Mutating a minibinder against a bacterial acetyltransferase

The target was the L-methionine sulfoximine/L-methionine sulfone acetyltransferase of Pseudomonas paraeruginosa.

Target sequence: MSASIRDAGVADLPGILAIYNDAVGNTTAIWNETPVDLANRQAWFDARARQGYPILVASDAAGEVLGYASYGDWRPFEGFRGTVEHSVYVRDDQRGKGLGVQLLQALIERARAQGLHVMVAAIESGNAASIGLHRRLGFEISGQMPQVGQKFGRWLDLTFMQLNLDPTRSAP

Starting minibinder sequence: SDEGLSPEAKARRRLHAAIRAKLRGIMGTLLRRADASRSDEERAALIDEAQYHHNILMGVDRFFAKL

Predicted structure:
């Protein structure tokens, strides 16, 4: 096992940027089509730190970023404060090695330790592998929204899944 | 794995890795300095310089992918 999972530092941002822009250019995981720059990822990093939300990286012994994960606010209103939405990305040449599961599991543990109640996943509906992976980790489908996005000249459907992080379910 | 690679192919992989490590080190230093800076102008300049090295690394990666 050559990868480890840890909190990101700013020195990880070039690796994070490369993974993000590959997803922008080559997948339906991110519904933007324009690549971003380091200033963009620095601003994102700063925002997560201010919110007290983690950024996790999977890295090899040489320090290369193989994947990353984070969560942010689900919606900006106070009533949603116990609910976050996650993102998990794995570098193209590292897919199929279980890193996505490891990152998401670590992220779930951080969300539980932080006292969060629900984690939301928003998945392009054609991504059966991701939907299946989330289901194995306890996420359940909460809704489907056809044609709410577009990329590569076609409409995209969105599947929402959610995980109850705190099974006691008493409102604070 | 490197098993079965010619000595020349192994040398290319080592050179590529060394160049990546150097560029990552330069970018890491610049970004840590930007993070520590109290000046918005200095932060922006350091981030721009890191972006320049990132662009070089992308070009280096494309070059080695063609070999």
């Amino acid at each position: 096992m050559s990868a480890s999972i840890r909190d990101a530092g700013v020195a990880d941002l070039p690796g994070i940027l490369a993974i993000y822009n590959d997803a922008v250019g080559n997948t339906t995981a991110i519904w933007n089509e324009t690549p971003v720059d380091l200033a963009n990822r620095q601003a994102w990093f700063d925002a997560r730190a201010r919110q007290g939300y983690p950024i996790l990286v999977a890295s090899d012994a040489a320090g290369e970023v193989l994947g990353y994960a984070s969560y942010g606010d689900w919606r900006p209103f106070e009533g949603f404060r116990g609910t976050v939405e996650h993102s998990v990305y794995v570098r193209d040449d590292q897919r199929g090695k279980g890193l996505g599961v490891q990152l998401l599991q670590a992220l779930i543990e951080r969300a539980r330790a932080q006292g969060l109640h629900v984690m939301v996943a928003a998945i392009e509906s054609g991504n059966a592998a991701s939907i299946g992976l989330h289901r194995r980790l306890g996420f359940e489908i909460s809704g489907q929204m056809p044609q709410v996005g577009q990329k590569f000249g076609r409409w995209l459907d969105l599947t929402f899944m959610q995980l109850n992080l705190d099974p006691t379910r008493s409102a604070p | 794995s490197d098993e079965g690679l010619s000595p020349e192919a192994k040398a290319r992989r080592r050179l590529h890795a060394a160049i990546r490590a150097k560029l990552r080190g330069i970018m890491g230093t610049l970004l840590r300095r930007a993070d520590a800076s109290r000046s918005d102008e200095e932060r922006a300049a350091l981030i721009d310089e890191a972006q320049y090295h990132h662009n070089i690394l992308m070009g280096v990666d494309r070059f080695f992918a063609k070999l």

Every structure here was predicted, and every binding outcome was inferred from those predictions rather than measured.

In trial 1, the binder carrying glutamine in place of Arg32 and methionine in place of Asp35 was computed to bind far more favorably than the starting design. The starting design could not be placed reliably on the target. In the mutant, both new side chains on the binder's first helix rested against target Val10, and Met35 also reached target Gln42 and Asp46. Neutral side chains may have been easier to settle beside the nonpolar valine than the original charged pair, but neither mutation was tested alone. This design became the current lead.

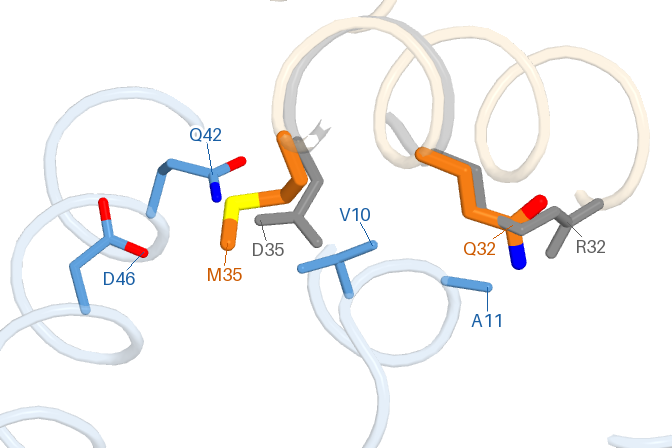
Methionine in place of binder Asp35 and glutamine in place of Arg32, with old side chains in gray, new ones in orange, and target Val10, Ala11, Gln42 and Asp46 in blue. Here and below, any dashes link polar atoms that lie close in one sampled model; the text follows the consensus of the predictions, so the two can differ.

Trial 2, with lysine in place of Arg20 and glutamine in place of Met35, gave a weaker predicted binder than the current lead. On the first helix, Lys20 preserved the salt bridge to target Glu64 and avoided the arginine's close approach to the positive charge of target Arg91. Gln35 still touched target Val10, but no longer Gln42 or Asp46, and binder Arg24 lost its hydrogen bond to the backbone of target Ala62. Either loss could have contributed. Neither mutation was kept.

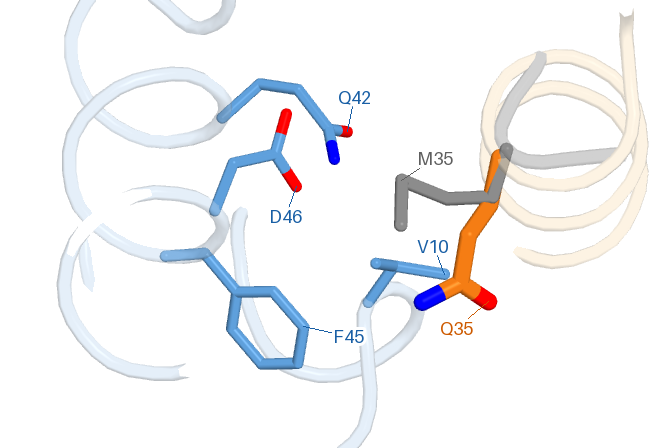
Glutamine in place of binder Met35, shown with target Val10, Gln42, Phe45 and Asp46.

Trial 3 evaluated glutamate in place of Arg38 and phenylalanine in place of His54, and this binder was predicted to bind more strongly than the current lead. Binder position 38, in a loop, made no lasting contact with either side chain. On the second helix, His54 had lain against target Pro14 and Leu17, and phenylalanine extended that contact to Ala18. A larger, less polar ring plausibly suited this hydrophobic stretch of target helix, although the charge reversal in the loop may also have mattered. Nearby, binder Gln51 shifted its packing from target Leu38 to Asp37. Both mutations were carried forward.

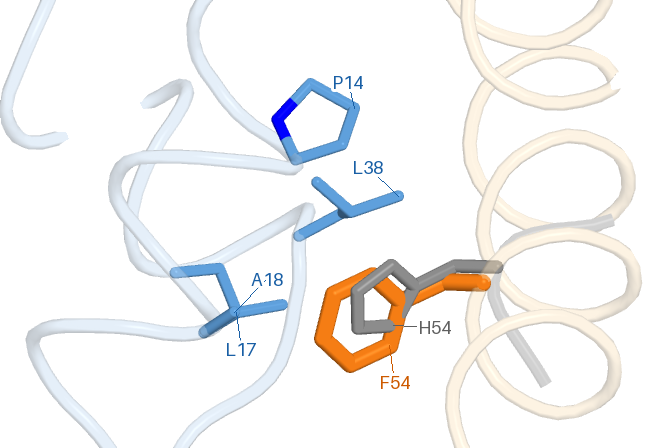
Phenylalanine in place of binder His54, shown with target Pro14, Leu17, Ala18 and Leu38.

In trial 4, the binder carrying glutamate in place of Leu5 and threonine in place of Glu38 was computed to bind comparably to the current lead. Both positions lay in loops and had no consistent contact with the target before or after, which may explain why they tolerated such different chemistry. Binder Gln32 lost its contact with target Val10 at no evident net cost. The current lead was retained.

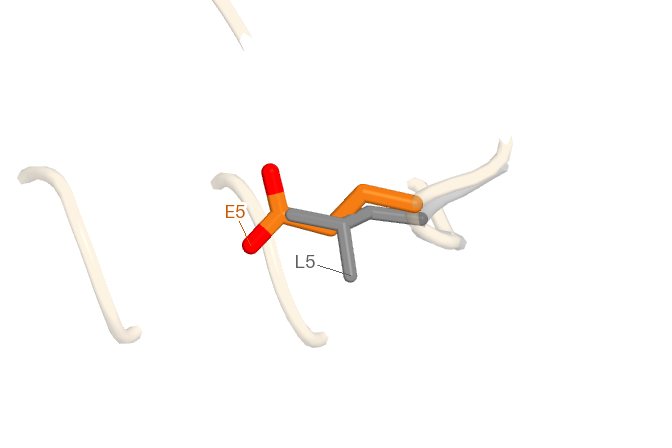
Glutamate in place of binder Leu5, with no target residue near enough to be drawn.

Trial 5, with glutamate in place of Gln32 and leucine in place of Ile47, gave a binder whose predicted strength was similar to that of the current lead. Glu32 lay against target Val10 as the similarly shaped glutamine had. On the second helix, Leu47 kept the isoleucine's contacts with target Ala39 and Gln42 but lost Leu38, perhaps because leucine branches farther from the backbone. Meanwhile, binder Arg43 gained a salt bridge to target Asp46. The gain and loss may have offset each other, and the variant was not adopted.

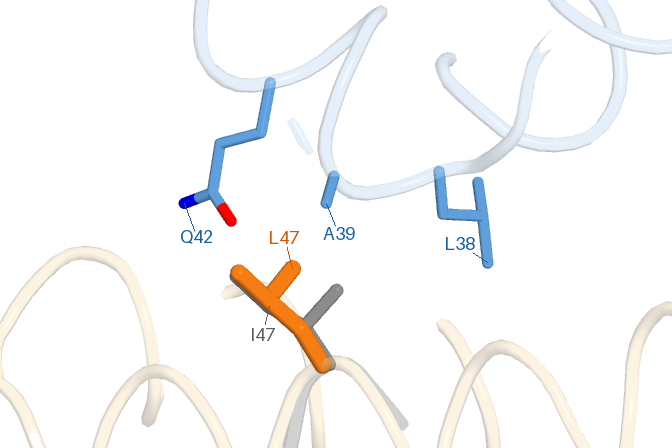
Leucine in place of binder Ile47, shown with target Leu38, Ala39 and Gln42.

Trial 6 tested tyrosine in place of Gln51 and methionine in place of Phe54, and this binder was predicted to bind far more weakly than the current lead. Gln51 had rested against target Asp37 and formed a hydrogen bond to the backbone of Leu38, while Phe54 had covered target Pro14, Leu17 and Ala18. The mutant had no dependable placement on the target. Tyrosine probably could not reproduce the amide's hydrogen bond geometry, and flexible methionine lacks the broad face of a ring, but their separate effects were unknown. Both mutations were discarded.

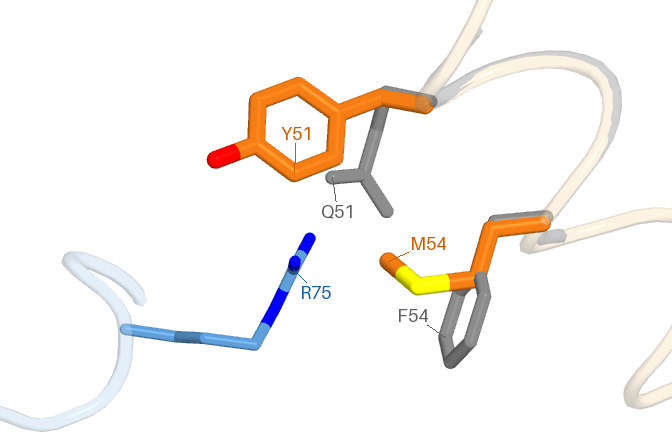
Methionine in place of binder Phe54 and tyrosine in place of Gln51, with the previous binder overlaid on the new pose and target Arg75 drawn.

In trial 7, the binder carrying tyrosine in place of Leu31 and threonine in place of Phe54 was computed to bind much less favorably than the current lead. Leu31, on the first helix, had spanned target Val10 and Pro14, adjoining the surface covered by binder Phe54. The mutant's position was too uncertain for new contacts to be read. Tyrosine may have been too bulky for the leucine's space, or threonine too small and polar to replace the ring. The current lead stayed unchanged.

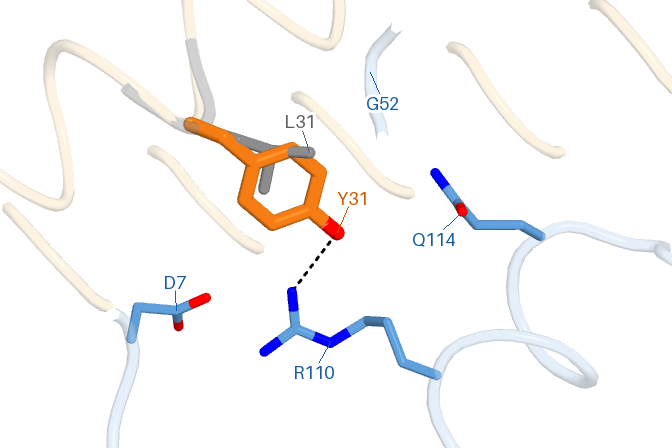
Tyrosine in place of binder Leu31, with the previous binder overlaid on the new pose and target Asp7, Gly52, Arg110 and Gln114 drawn.

Trial 8, with threonine in place of Arg20 and tyrosine in place of Met27, gave a far weaker predicted binder than the current lead. The short, neutral Thr20 lost the salt bridge to target Glu64 and found no steady partner. Met27, on the first helix, had touched target Pro14, whereas Tyr27 lay against target Val10, Gln42 and Asp46 and formed a hydrogen bond to Asp46. These new contacts belonged to a different pose of the whole binder, so they could not be counted as additions to the existing interface. Neither mutation was kept.

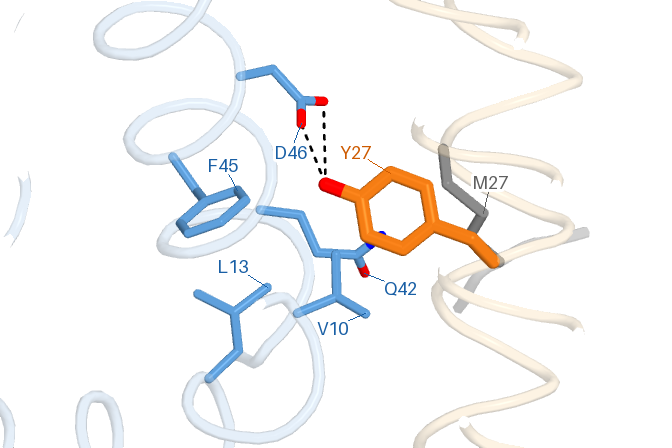
Tyrosine in place of binder Met27, with the previous binder overlaid on the new pose and target Val10, Leu13, Gln42, Phe45 and Asp46 drawn.

Trial 9 evaluated lysine in place of Arg24 and valine in place of Ile47, and this binder was expected to bind more weakly than the current lead. Lys24, on the first helix, maintained the packing and salt bridge with target Glu64 but lost the hydrogen bond to the backbone of Ala62. Val47 still touched target Leu38 and Ala39 but fell short of Gln42. Lysine lacks arginine's spread of hydrogen bond donors, and valine is a carbon smaller than isoleucine, so either conservative change could account for the decline. Both were dropped.

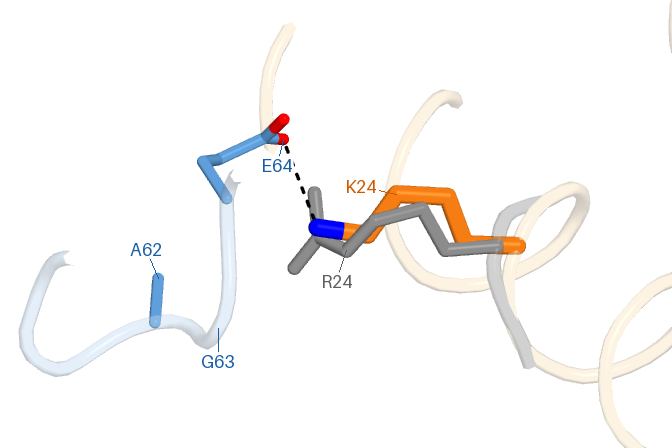
Lysine in place of binder Arg24, shown with target Ala62, Gly63 and Glu64.

In trial 10, the binder carrying tryptophan in place of Met27 and asparagine in place of Gln51 was modelled as binding far less favorably than the current lead. No trustworthy arrangement of the complex emerged. The rigid tryptophan ring may have crowded target Pro14, where methionine had fitted. Asparagine retains glutamine's amide on a shorter stem, which might not have reached target Asp37 and the backbone of Leu38. The current lead was retained.

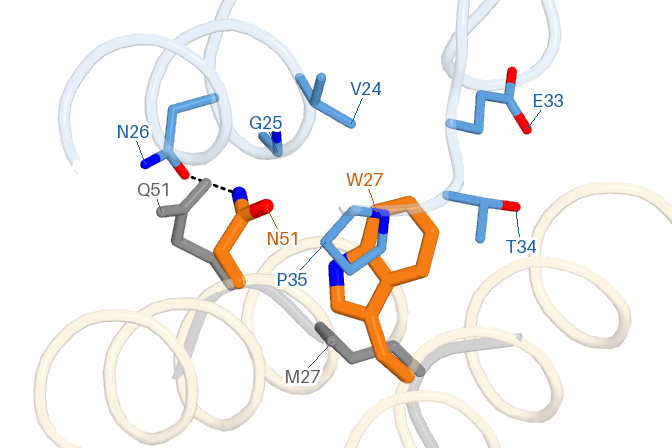
Tryptophan in place of binder Met27 and asparagine in place of Gln51, with the previous binder overlaid on the new pose and target Val24 to Asn26 and Glu33 to Pro35 drawn.

Trial 11, with glutamine in place of Ile47 and arginine in place of Gln51, gave a much weaker predicted binder than the current lead. The original residues, a helical turn apart, had together engaged target Asp37, Leu38, Ala39 and Gln42, whereas the mutant could not be positioned with confidence. Glutamine may have been too polar for the isoleucine's site. Arginine might seem a natural partner for target Asp37, but complementary charge helps only if the longer side chain also fits. Neither mutation was carried forward.

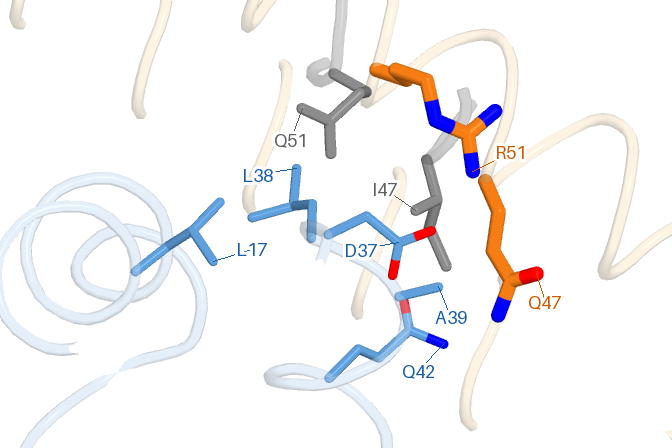
Glutamine in place of binder Ile47 and arginine in place of Gln51, shown with target Leu17, Asp37, Leu38, Ala39 and Gln42.

Trial 12 tested histidine in place of Arg20 and asparagine in place of Leu31, and this binder was predicted to bind far more weakly than the current lead. Its location on the target was left unresolved. Histidine, shorter than arginine and mostly uncharged at neutral pH, was unlikely to sustain the salt bridge to target Glu64. Asparagine resembles leucine in outline, but would have presented a polar amide to nonpolar target Val10 and Pro14. Either could have been responsible, and both were discarded.

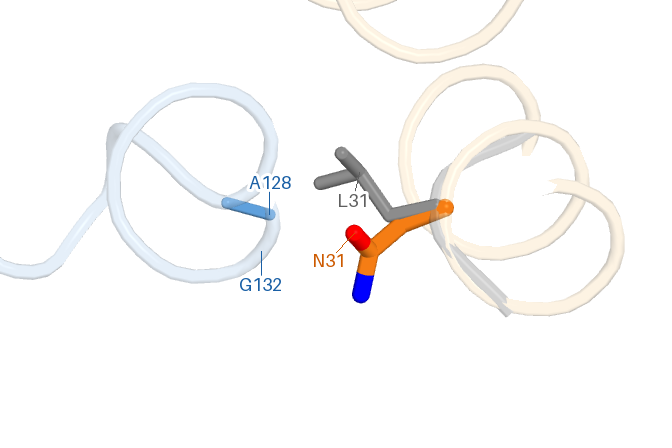
Asparagine in place of binder Leu31, with the previous binder overlaid on the new pose and target Ala128 and Gly132 drawn.

In trial 13, the binder carrying glutamate in place of Gln32 and glutamine in place of Met35 was computed to bind slightly more favorably than the current lead. Both positions touched target Val10 before and after, so the contacts did not explain the small gain. Gln35 had appeared in the less favorable design of trial 2, but with a different companion mutation, and at a stage when Met35 also reached target Gln42 and Asp46. Here methionine touched only Val10, so there may have been less to lose. This variant became the current lead.

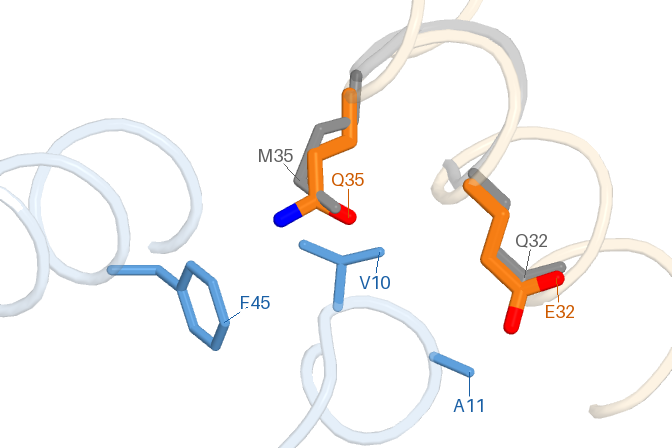
Glutamine in place of binder Met35 and glutamate in place of Gln32, shown with target Val10, Ala11 and Phe45.

Trial 14, with arginine in place of Gln51 and isoleucine in place of Phe54, gave a far weaker predicted binder than the current lead. The prediction offered no reliable binding geometry. Arginine may have disrupted the hydrogen bond to the backbone of target Leu38, and isoleucine, though hydrophobic, may have lacked the reach and flat shape to cover target Pro14, Leu17 and Ala18. The current lead stayed unchanged.

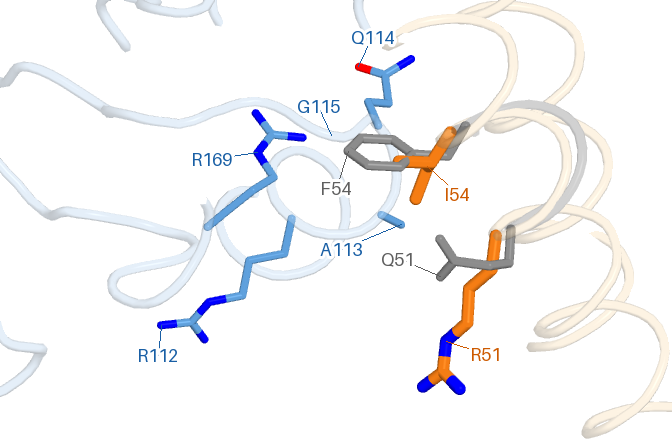
Isoleucine in place of binder Phe54 and arginine in place of Gln51, with the previous binder overlaid on the new pose and target Arg112 to Gly115 and Arg169 drawn.

Trial 15 evaluated histidine in place of Arg24 and valine in place of Gly28, and this binder was expected to bind much more weakly than the current lead. Arg24 had held the target loop from Ala62 to Glu64 through packing, a backbone hydrogen bond and a salt bridge. His24 instead touched target Pro14 and formed a hydrogen bond to the backbone of Ala11. Val28, on the first helix, pressed against target Ala11, which glycine had only grazed. Binder Met58 gained contact with target Ala18, but binder Leu31 and Glu32 both lost target Val10. The histidine may have released the loop, and the added bulk of valine may have nudged the helix away. Neither was kept.

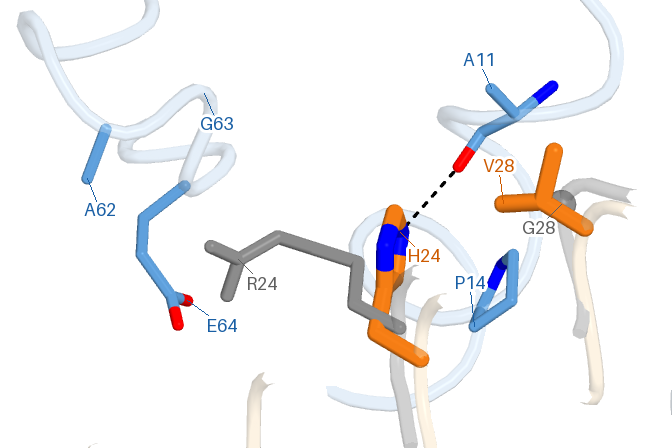
Histidine in place of binder Arg24 and valine in place of Gly28, shown with target Ala11, Pro14, Ala62, Gly63 and Glu64.

In trial 16, the binder carrying valine in place of Met27 and tyrosine in place of Gln51 was computed to bind far less favorably than the current lead. Its placement was too doubtful to assign contacts. Valine is shorter than methionine and less suited to a helix, so it may have missed target Pro14, while tyrosine may have fitted poorly against target Asp37 and Leu38. Both mutations were dropped.

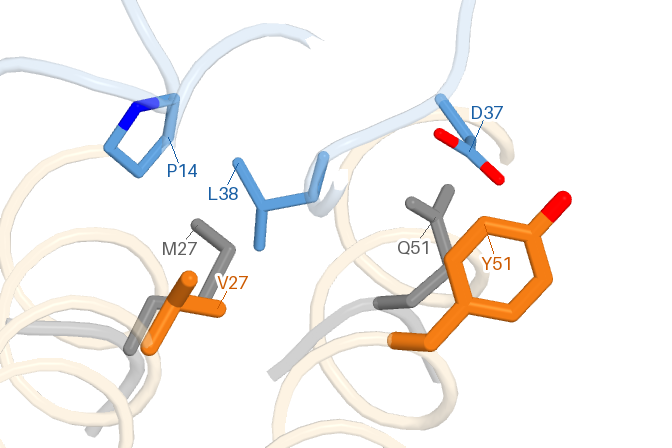
Tyrosine in place of binder Gln51 and valine in place of Met27, shown with target Pro14, Asp37 and Leu38.

The best design overall came from trial 13. It carried glutamate in place of Arg32, glutamine in place of Asp35, glutamate in place of Arg38 and phenylalanine in place of His54. Its interface was modelled with confidence, and its predicted binding was far better than that of the starting design.

Final minibinder sequence: SDEGLSPEAKARRRLHAAIRAKLRGIMGTLLERAQASESDEERAALIDEAQYHFNILMGVDRFFAKL

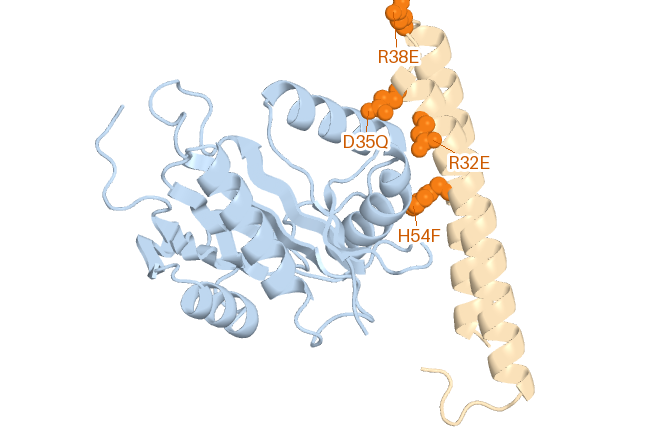
The whole final complex, with the target in pale blue, the binder in pale orange and the side chains that differ from the start as orange spheres.

The predictions favored a binder that covered the target's nonpolar helix with Met27 on Pro14, Leu31 across Val10 and Pro14, and the aromatic Phe54 over Pro14, Leu17 and Ala18. Beside target Val10, binder position 32 accepted glutamine or glutamate, and position 35 accepted methionine or, depending on context, glutamine. On one flank, the predictions favored long, positive side chains at binder Arg20 and Arg24 for target Glu64, with Arg24 also reaching the backbone of target Ala62. On the other, they favored a hydrophobic side chain the size of Ile47 against target Leu38, Ala39 and Gln42, and the amide of binder Gln51 at the backbone of target Leu38. Binder loop positions 5 and 38 appeared tolerant.

The predictions disfavored designs that replaced Gln51 or Phe54, shortened either interface arginine, put a ring or valine at position 27, added bulk at 28, made 31 larger or polar, or made 47 smaller or polar. Because every mutation was tested in a pair, these preferences were firmer for the combinations than for any single residue.